# Editing a minibinder against the RNA-binding protein KhpA

The site on the bacterial RNA-binding protein KhpA posed a problem of mixed chemistry: a helical face of aliphatic and aromatic side chains, bordered by lysines, an arginine and aspartates. A binder had to cover the nonpolar surface while accommodating the charges beside it.

Target sequence: MDTDITQGPDKDFVEYIVKQIVTRPEEVEVSRSVDEMGVLLTLKVAKEDMGRIIGKSGQTAKAIRILIRIIGSKNNARVNLKIMEPDGQEVSFGGDDFGDFGSEESGSGSDML

Starting binder, 66 residues: PSSLEYLYRLFSEPYSTLRKVLEEGDEELFAFIADDDESEDDIRAAVAIAKRLKSRVFADFVAANQ

Predicted complex (target, then binder):
Amino acid sequence: MDTDITQGPDKDFVEYIVKQIVTRPEEVEVSRSVDEMGVLLTLKVAKEDMGRIIGKSGQTAKAIRILIRIIGSKNNARVNLKIMEPDGQEVSFGGDDFGDFGSEESGSGSDML
Amino acid sequence: PSSLEYLYRLFSEPYSTLRKVLEEGDEELFAFIADDDESEDDIRAAVAIAKRLKSRVFADFVAANQ
């Protein structure tokens, strides 16, 4: 049992990706835990970066999950990603159209997907 | 650095796998890596992200070896 459950290539991968996306990489925190469900990575970012991590219609977050799932399978692990919401556990489905997330950057209206 | 080489290898495996799914139409591999609510478009987005990050890590590696 020499595997450090707080470390792993899945965590390294998420940290690197997220730090390339966000505007405040110093606020990126990835926590790794292991249970019978597999590996859980918990990601915290600055509130202003949440939309960047989630992406339009959640597509960026989905892509990250797909990638870490492949990494986990190569290491015989099921890896899941949870993005911690700093406020409001309720995600409005009406907000998926970027009313709330894509908020006020002038570039967000350009075809960023 | 050694961390850049590690990251380059780390990104290369997912990219390779996803490329096989898209280019070769490997339905068994697609079913293995995709959840029920994930589509081919989600795979394409993941490929694009993996490709972009792989290129960035490679560029940083080249710069570090100058």
């Amino acid at each position: 049992m020499d595997t450090d459950i707080t470390q792993g290539p899945d965590k390294d991968f998420v940290e690197y990706i997220v730090k390339q996306i966000v505007t405040r990489p110093e606020e990126v925190e990835v926590s790794r835990s292991v249970d019978e469900m597999g590996v859980l990575l918990t990601l915290k970012v600055a509130k202003e970066d949440m939309g960047r991590i989630i992406g339009k219609s959640g597509q960026t977050a989905k892509a990250i999950r797909i990638l870490i799932r492949i990494i986990g399978s190569k290491n015989n692990a099921r890896v899941n990603l949870k993005i911690m919401e700093p406020d409001g556990q309720e995600v409005s489905f009406g907000g998926d159209d970027f009313g709330d997330f894509g908020s006020e950057e002038s570039g967000s209206g350009s075809d960023m997907l | 650095p050694s961390s850049l080489e590690y990251l380059y290898r780390l990104f290369s495996e997912p990219y390779s796998t996803l490329r096989k799914v898209l280019e070769e139409g490997d339905e068994e591999l697609f079913a293995f890596i995709a959840d029920d609510d994930e589509s081919e478009d989600d795979i394409r987005a993941a490929v694009a992200i993996a490709k972009r990050l792989k290129s960035r890590v490679f560029a940083d590696f080249v710069a570090a070896n100058q």

All structures and binding effects described here were computed, and none was measured. Each variant was made from, and compared with, the best design so far, called the reference. Edits always refer to binder residues.

## F32E+L53M

The predicted effect of F32E+L53M on binding was strongly favorable. In helix 2, F32 had rested against target S73, whereas glutamate had no steady partner. In helix 3, methionine kept the leucine's packing on target I17 and Q20 but not Y16. Binder L18 also reached target I66. Removing an aromatic ring from a polar spot or adding a flexible side chain may have helped, but the two could not be separated. This variant became the reference.

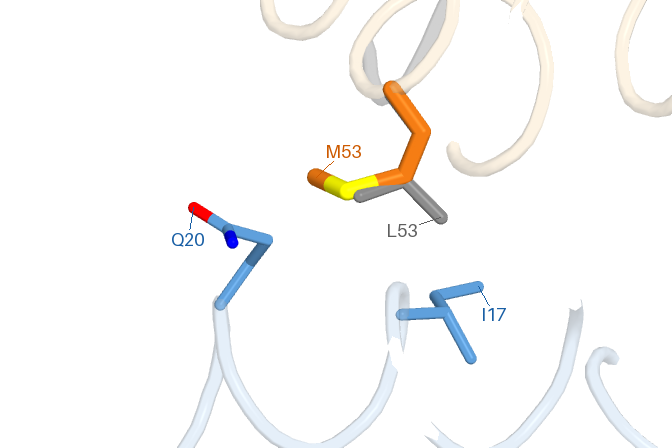
L53M near target I17 and Q20, with the old binder laid onto the new pose (old side chain gray, new orange, target residues blue). Dashes in these pictures mark polar contacts in a single prediction; some don't hold up in repeat predictions, and the text doesn't count them.

## L7A+Y8F+E13T

With L7A+Y8F+E13T in helix 1, the computed affinity fell sharply. Alanine lost the leucine's packing on target Y16. Threonine still touched target K74 but could not form the glutamate's salt bridge, and position 8 had no steady contact before or after. Either loss could have contributed. The reference stayed.

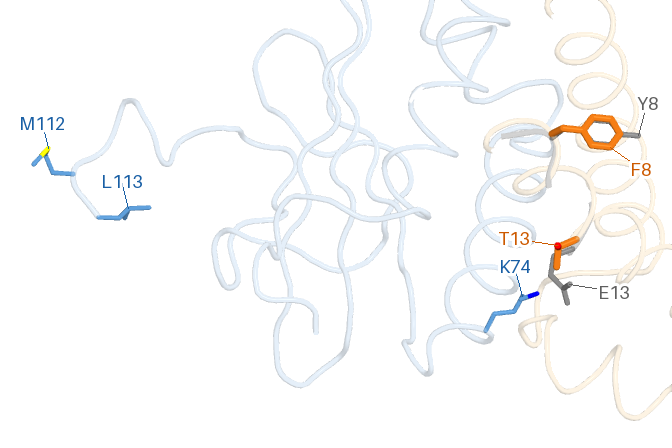
E13T and Y8F, with target K74, M112 and L113.

## Y6R+K51Q

Following Y6R+K51Q, predicted binding was reduced. In helix 1, Y6 had only grazed target P9 and D12, and arginine formed a salt bridge with D12. Position 51 in helix 3 had no steady partner either way, but neighboring A50 lost its packing on target L67. The new ion pair, perhaps weakened by exposure to water, was not enough, and the edits were dropped.

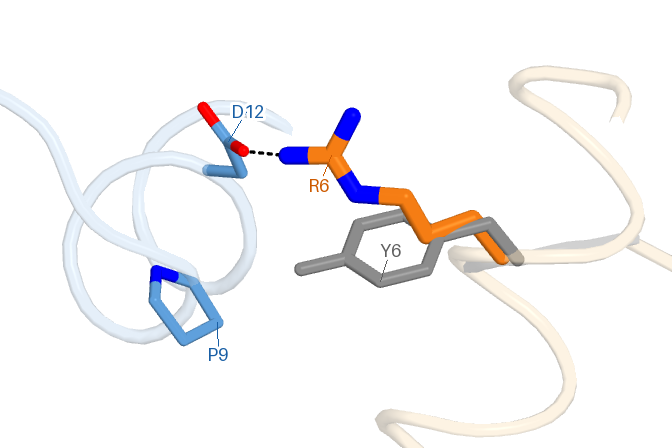
Y6R beside target P9 and D12.

## E13Q+A34L+V47I

The modelled effect of E13Q+A34L+V47I was severely detrimental. Glutamine removed the charge that had paired with target K74. The other edits enlarged loop residue A34, which had brushed target R69, and helix 3 residue V47, which had no steady contact. No reliable pose emerged, so the cause remained uncertain. The reference was kept.

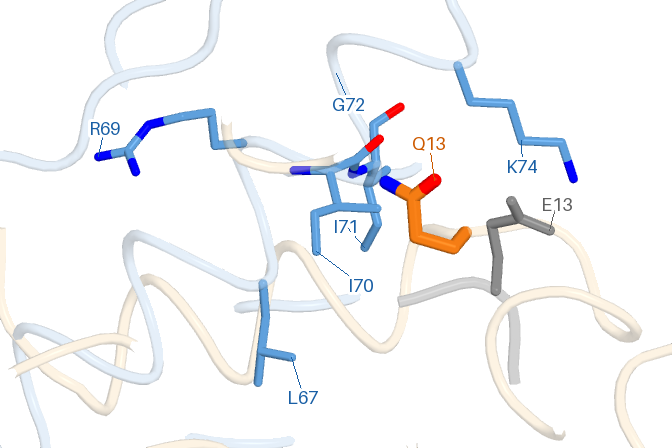
E13Q laid onto the earlier design's pose, with target L67, R69, I70, I71, G72 and K74.

## L7M+E13G+V57A

With L7M+E13G+V57A, the expected affinity fell. Methionine kept contact with target Y16 and added D12. Glycine, however, gave up the salt bridge to target K74, and alanine in helix 3 hardly reached the Y16 ring on which valine had packed. These losses, or glycine's tendency to loosen a helix, may have outweighed the added contact. Nothing was carried forward.

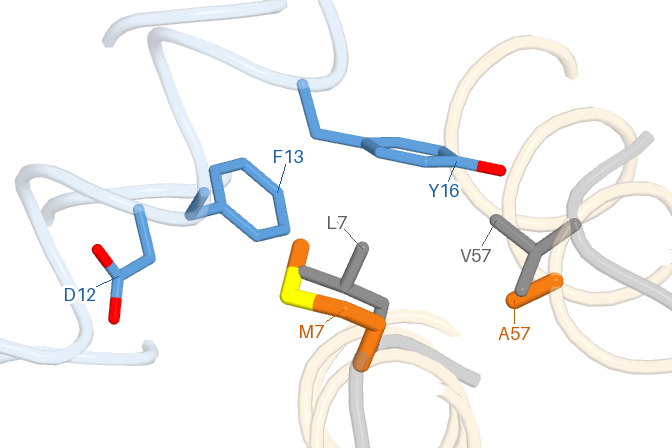
L7M and V57A, with target D12, F13 and Y16.

## Y6F+L7F+I33V

Following Y6F+L7F+I33V, computed binding was weaker. The pose shifted: F6 packed on target D12, F13 and Y16, while F7 lost the leucine's hold on Y16. In helix 2, V33 kept the backbone hydrogen bond to target R69 and the packing on I70, and also leaned on R69. Binder R9 and Y15 found target D12, but binder F11 left target F13 and Y16, suggesting a poor trade of nonpolar packing for polar contacts. The reference stood.

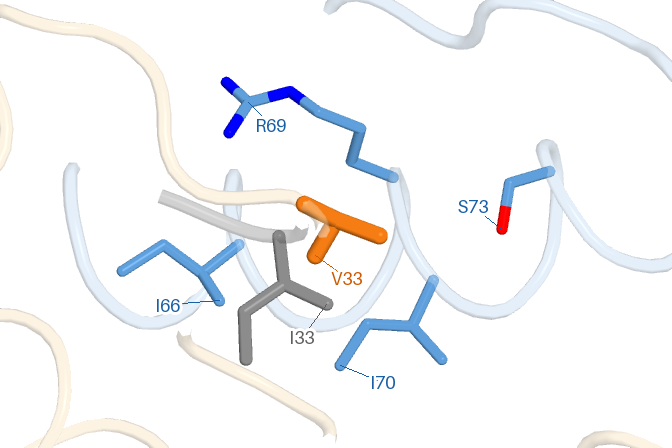
I33V, with target I66, R69, I70 and S73.

## Y6D+E13S

The predicted effect of Y6D+E13S was roughly neutral. Aspartate put a like charge near target D12, and serine lost contact with target K74. In a shifted pose, binder L7 gained packing on target D12 and F13, and binder L18 on target I71, while binder F11 and P14 lost some of theirs. Repacking may have offset the poorer electrostatics; the K74 salt bridge was apparently not indispensable. The reference was unchanged.

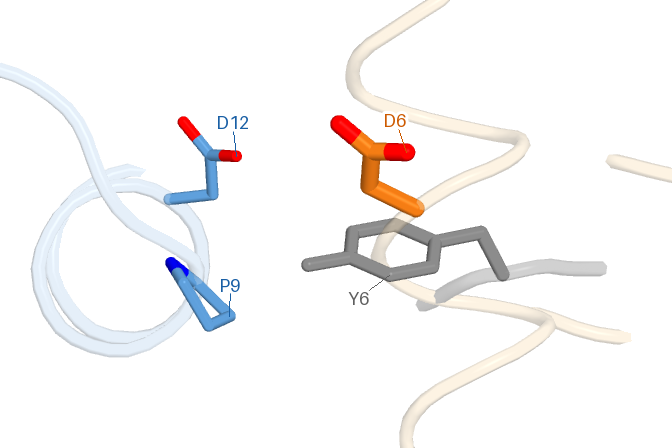
Y6D near target P9 and D12.

## E13I+A34V+R52E

With E13I+A34V+R52E, the modelled affinity dropped steeply. Isoleucine replaced the acidic partner of target K74, valine added branching in the loop beside target R69, and glutamate reversed a helix 3 charge that had no steady partner. The pose was too uncertain for contacts to explain the result, and the edits were discarded.

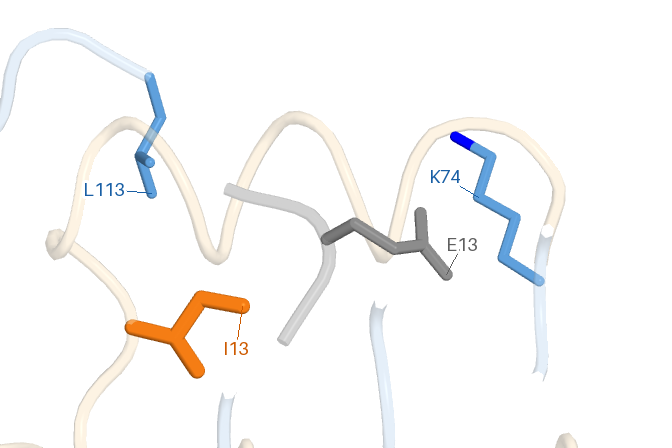
E13I laid onto the earlier design's pose, with target K74 and L113.

## L4M+A46D+M53F

Following L4M+A46D+M53F, predicted binding was greatly reduced. In helix 3, A46 had fitted against target A63, I66 and L67; aspartate kept only I66 and paired with target K62. F53 spread over target I17, I21, T60, A63, I64 and L67, and M4 in helix 1 reached target Q20. The pose shifted, and binder L18 and E38 lost target I66. A charge on a nonpolar patch, or the bulky ring, may have displaced the binder. The reference stayed.

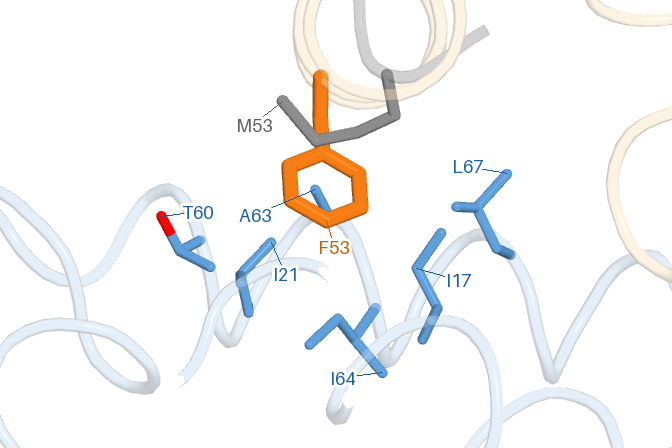
M53F, with the old binder laid onto the new pose, among target I17, I21, T60, A63, I64 and L67.

## I33V+F58Y

The computed effect of I33V+F58Y was detrimental. Valine again preserved the backbone hydrogen bond to target R69 and packed on R69 and I70, while position 58 in helix 3 had no steady contact with either ring. The contacts offered no clear explanation, and neither edit was kept.

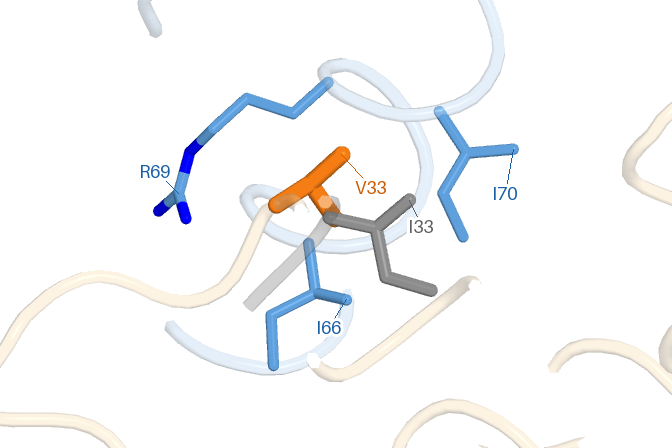
I33V, with the old binder laid onto the new pose, near target I66, R69 and I70.

## E13M+L18Y

With E13M+L18Y, the predicted affinity fell far below that of the reference. Methionine could not form a salt bridge with target K74, and tyrosine brought a larger ring to helix 1 where leucine had packed on target I66 and I70. Crowding was plausible but, without a dependable pose, unconfirmed. The reference was retained.

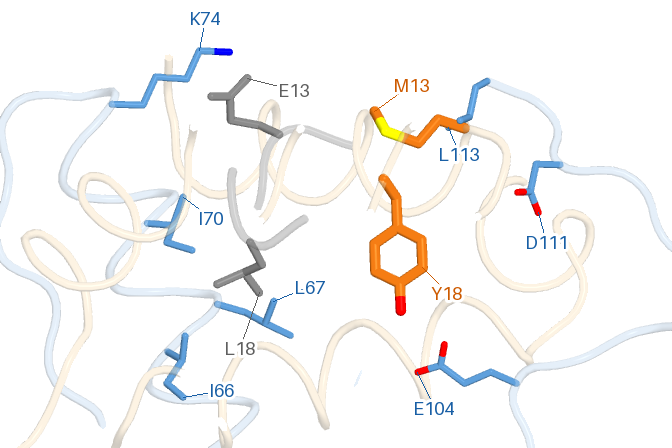
L18Y and E13M laid onto the earlier design's pose, with target I66, L67, I70, K74, E104, D111 and L113.

## L10M+P14T+I49L

Following L10M+P14T+I49L, modelled binding was enhanced. In helix 1, M10 added target I71 to the leucine's contacts with P9 and F13, and T14 kept the proline's packing on target I70 and I71, though not L67. In helix 3, L49 added target I64 to I17, A63 and L67. Binder L7 also gained target D12 and F13. Better-fitting nonpolar shapes or removing a proline from a helix could have been responsible. All three edits entered the new reference.

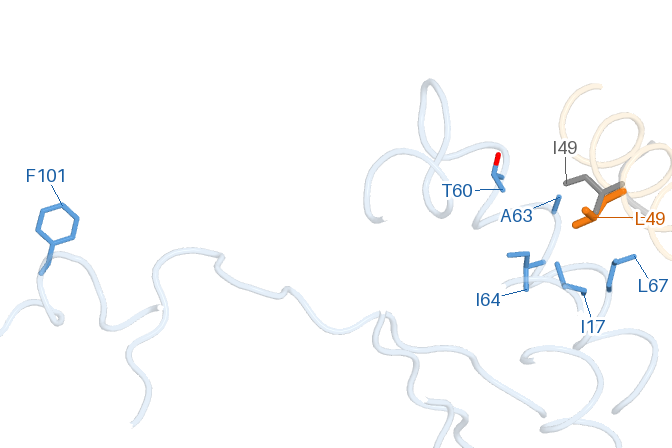
I49L, with target I17, T60, A63, I64, L67 and F101.

## L18A+K54R+R56Q

The expected effect of L18A+K54R+R56Q was favorable. Alanine largely withdrew from target I70, and position 54 in helix 3 remained without a steady partner. Nearby, Q56 kept the backbone hydrogen bond and packing with target Y16, but packed on Q20 where arginine had hydrogen-bonded. Binder T14 reached target F13, and binder T17 and E32 gained hydrogen bonds to target K74 and S73, respectively, although binder D42 lost its salt bridge to target K62. The smaller residue 18 may have let its neighbors settle. This variant became the reference.

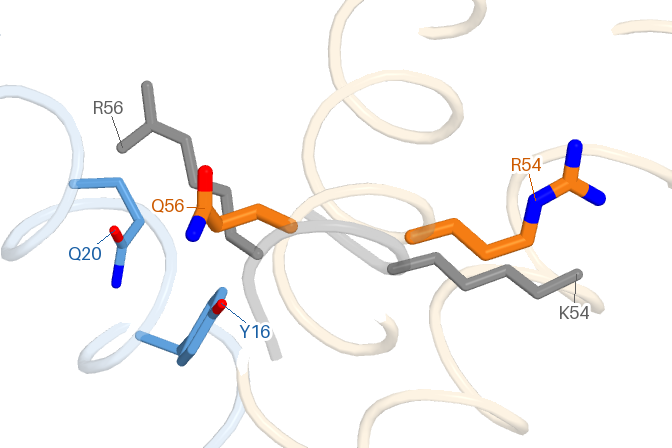
R56Q and K54R, with target Y16 and Q20.

## D35N+V57I

With D35N+V57I, the computed affinity fell. Loop residue D35 had formed a salt bridge with target R69, which the neutral asparagine scarcely touched. Isoleucine kept the valine's contacts with target Y16, but binder Q56 lost its backbone hydrogen bond there. The missing charge seemed a likely contributor, and the reference stood.

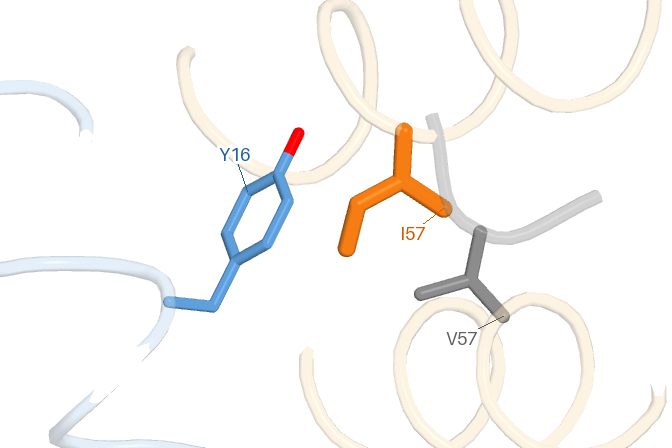
V57I against target Y16.

## D35L+L49F

Following D35L+L49F, predicted binding was much reduced. Leucine packed on target R69 without replacing the salt bridge. Phenylalanine kept the contacts of L49 and extended to target I21. Binder D42 regained target K62, but binder L7, E32 and I33 lost target F13, S73 and I66, respectively. The ring may have propped the surfaces apart, compounding the lost charge. The edits were dropped.

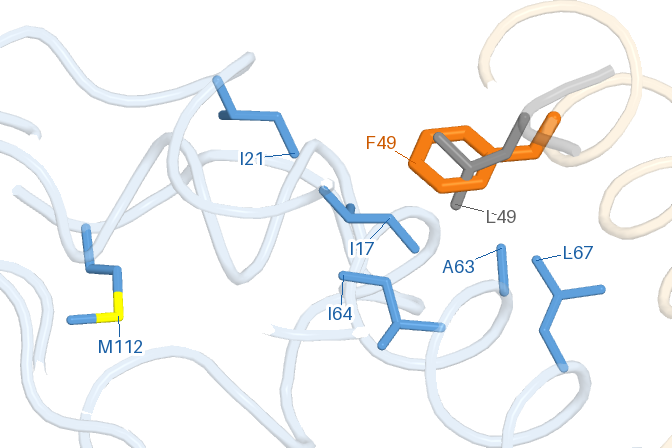
L49F among target I17, I21, A63, I64, L67 and M112.

## T14L+A34W+R52Y

The modelled effect of T14L+A34W+R52Y was strongly detrimental. Leucine added target L67 to the threonine's contacts with F13, I70 and I71. Tryptophan only skimmed target R69, as alanine had, and tyrosine lost the arginine's packing on target M112. Binder L7, M10 and I33 each lost some packing, suggesting that the added bulk disturbed the fit. The reference stayed.

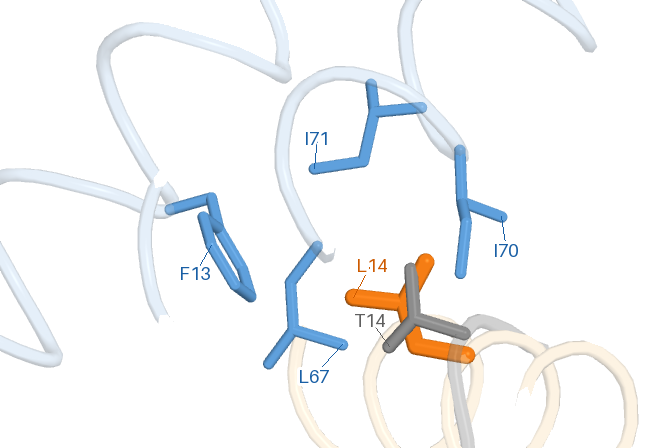
T14L, with target F13, L67, I70 and I71.

## L7M+D37E+D42N

With L7M+D37E+D42N, the predicted affinity fell sharply. Methionine kept target D12 and F13 but lost Y16. In the loop, E37 lost the backbone hydrogen bond to target K62, on which N42 in helix 3 now packed. Binder I33 lost its backbone hydrogen bond to target R69, and binder E38 its salt bridge there, so the loop had probably been unseated. These edits were not kept.

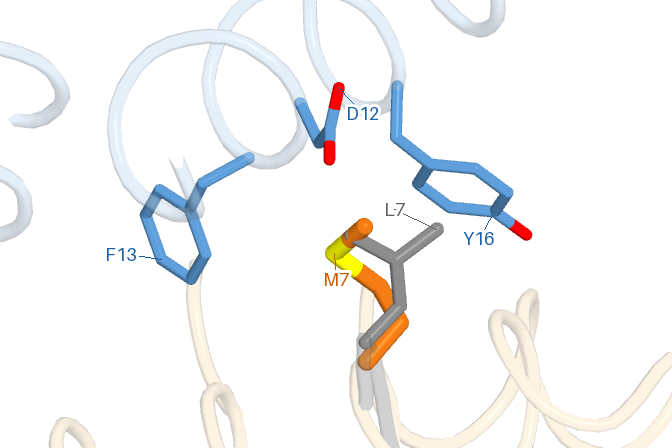
L7M, with target D12, F13 and Y16.

## The resulting design

The best design overall carried L10M+P14T+L18A+F32E+I49L+L53M+K54R+R56Q. It had a confidently modelled interface and was predicted to bind far better than the starting design.

Final sequence: PSSLEYLYRMFSETYSTARKVLEEGDEELFAEIADDDESEDDIRAAVALAKRMRSQVFADFVAANQ

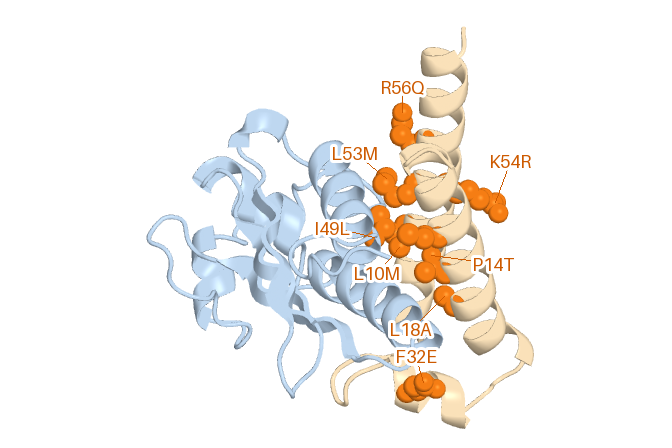
The whole final complex, with the target pale blue, the binder pale orange and side chains that differ from the start as orange spheres.

## What the predictions favored

The predictions favored nonpolar side chains of moderate size over the target's central face. Binder L7, M10 and F11 covered target F13 and its neighbors, with a compact T14 against target I70 and I71. Binder I33, I43, A46, L49 and A50 covered the patch around target A63, I66 and L67, while M53, Q56 and V57 met target Y16, I17 and Q20.

At the basic rim, they favored an acidic loop, with binder D35 and E38 pairing with target R69 and D37 making a backbone hydrogen bond to target K62. Polar binder residues T17 and E32 suited target K74 and S73. No variant that replaced binder E13 improved predicted binding, though one tolerated the change.

They disfavored variants that neutralized binder D35, put a charge at 46, shortened 33 or 57, or added bulk at 14, 18, 34, 49 or 53. Because edits always came in groups, these preferences remained inferences. A residue that touched more of the target often came with lost contacts elsewhere, so the fit of the whole interface was the better guide.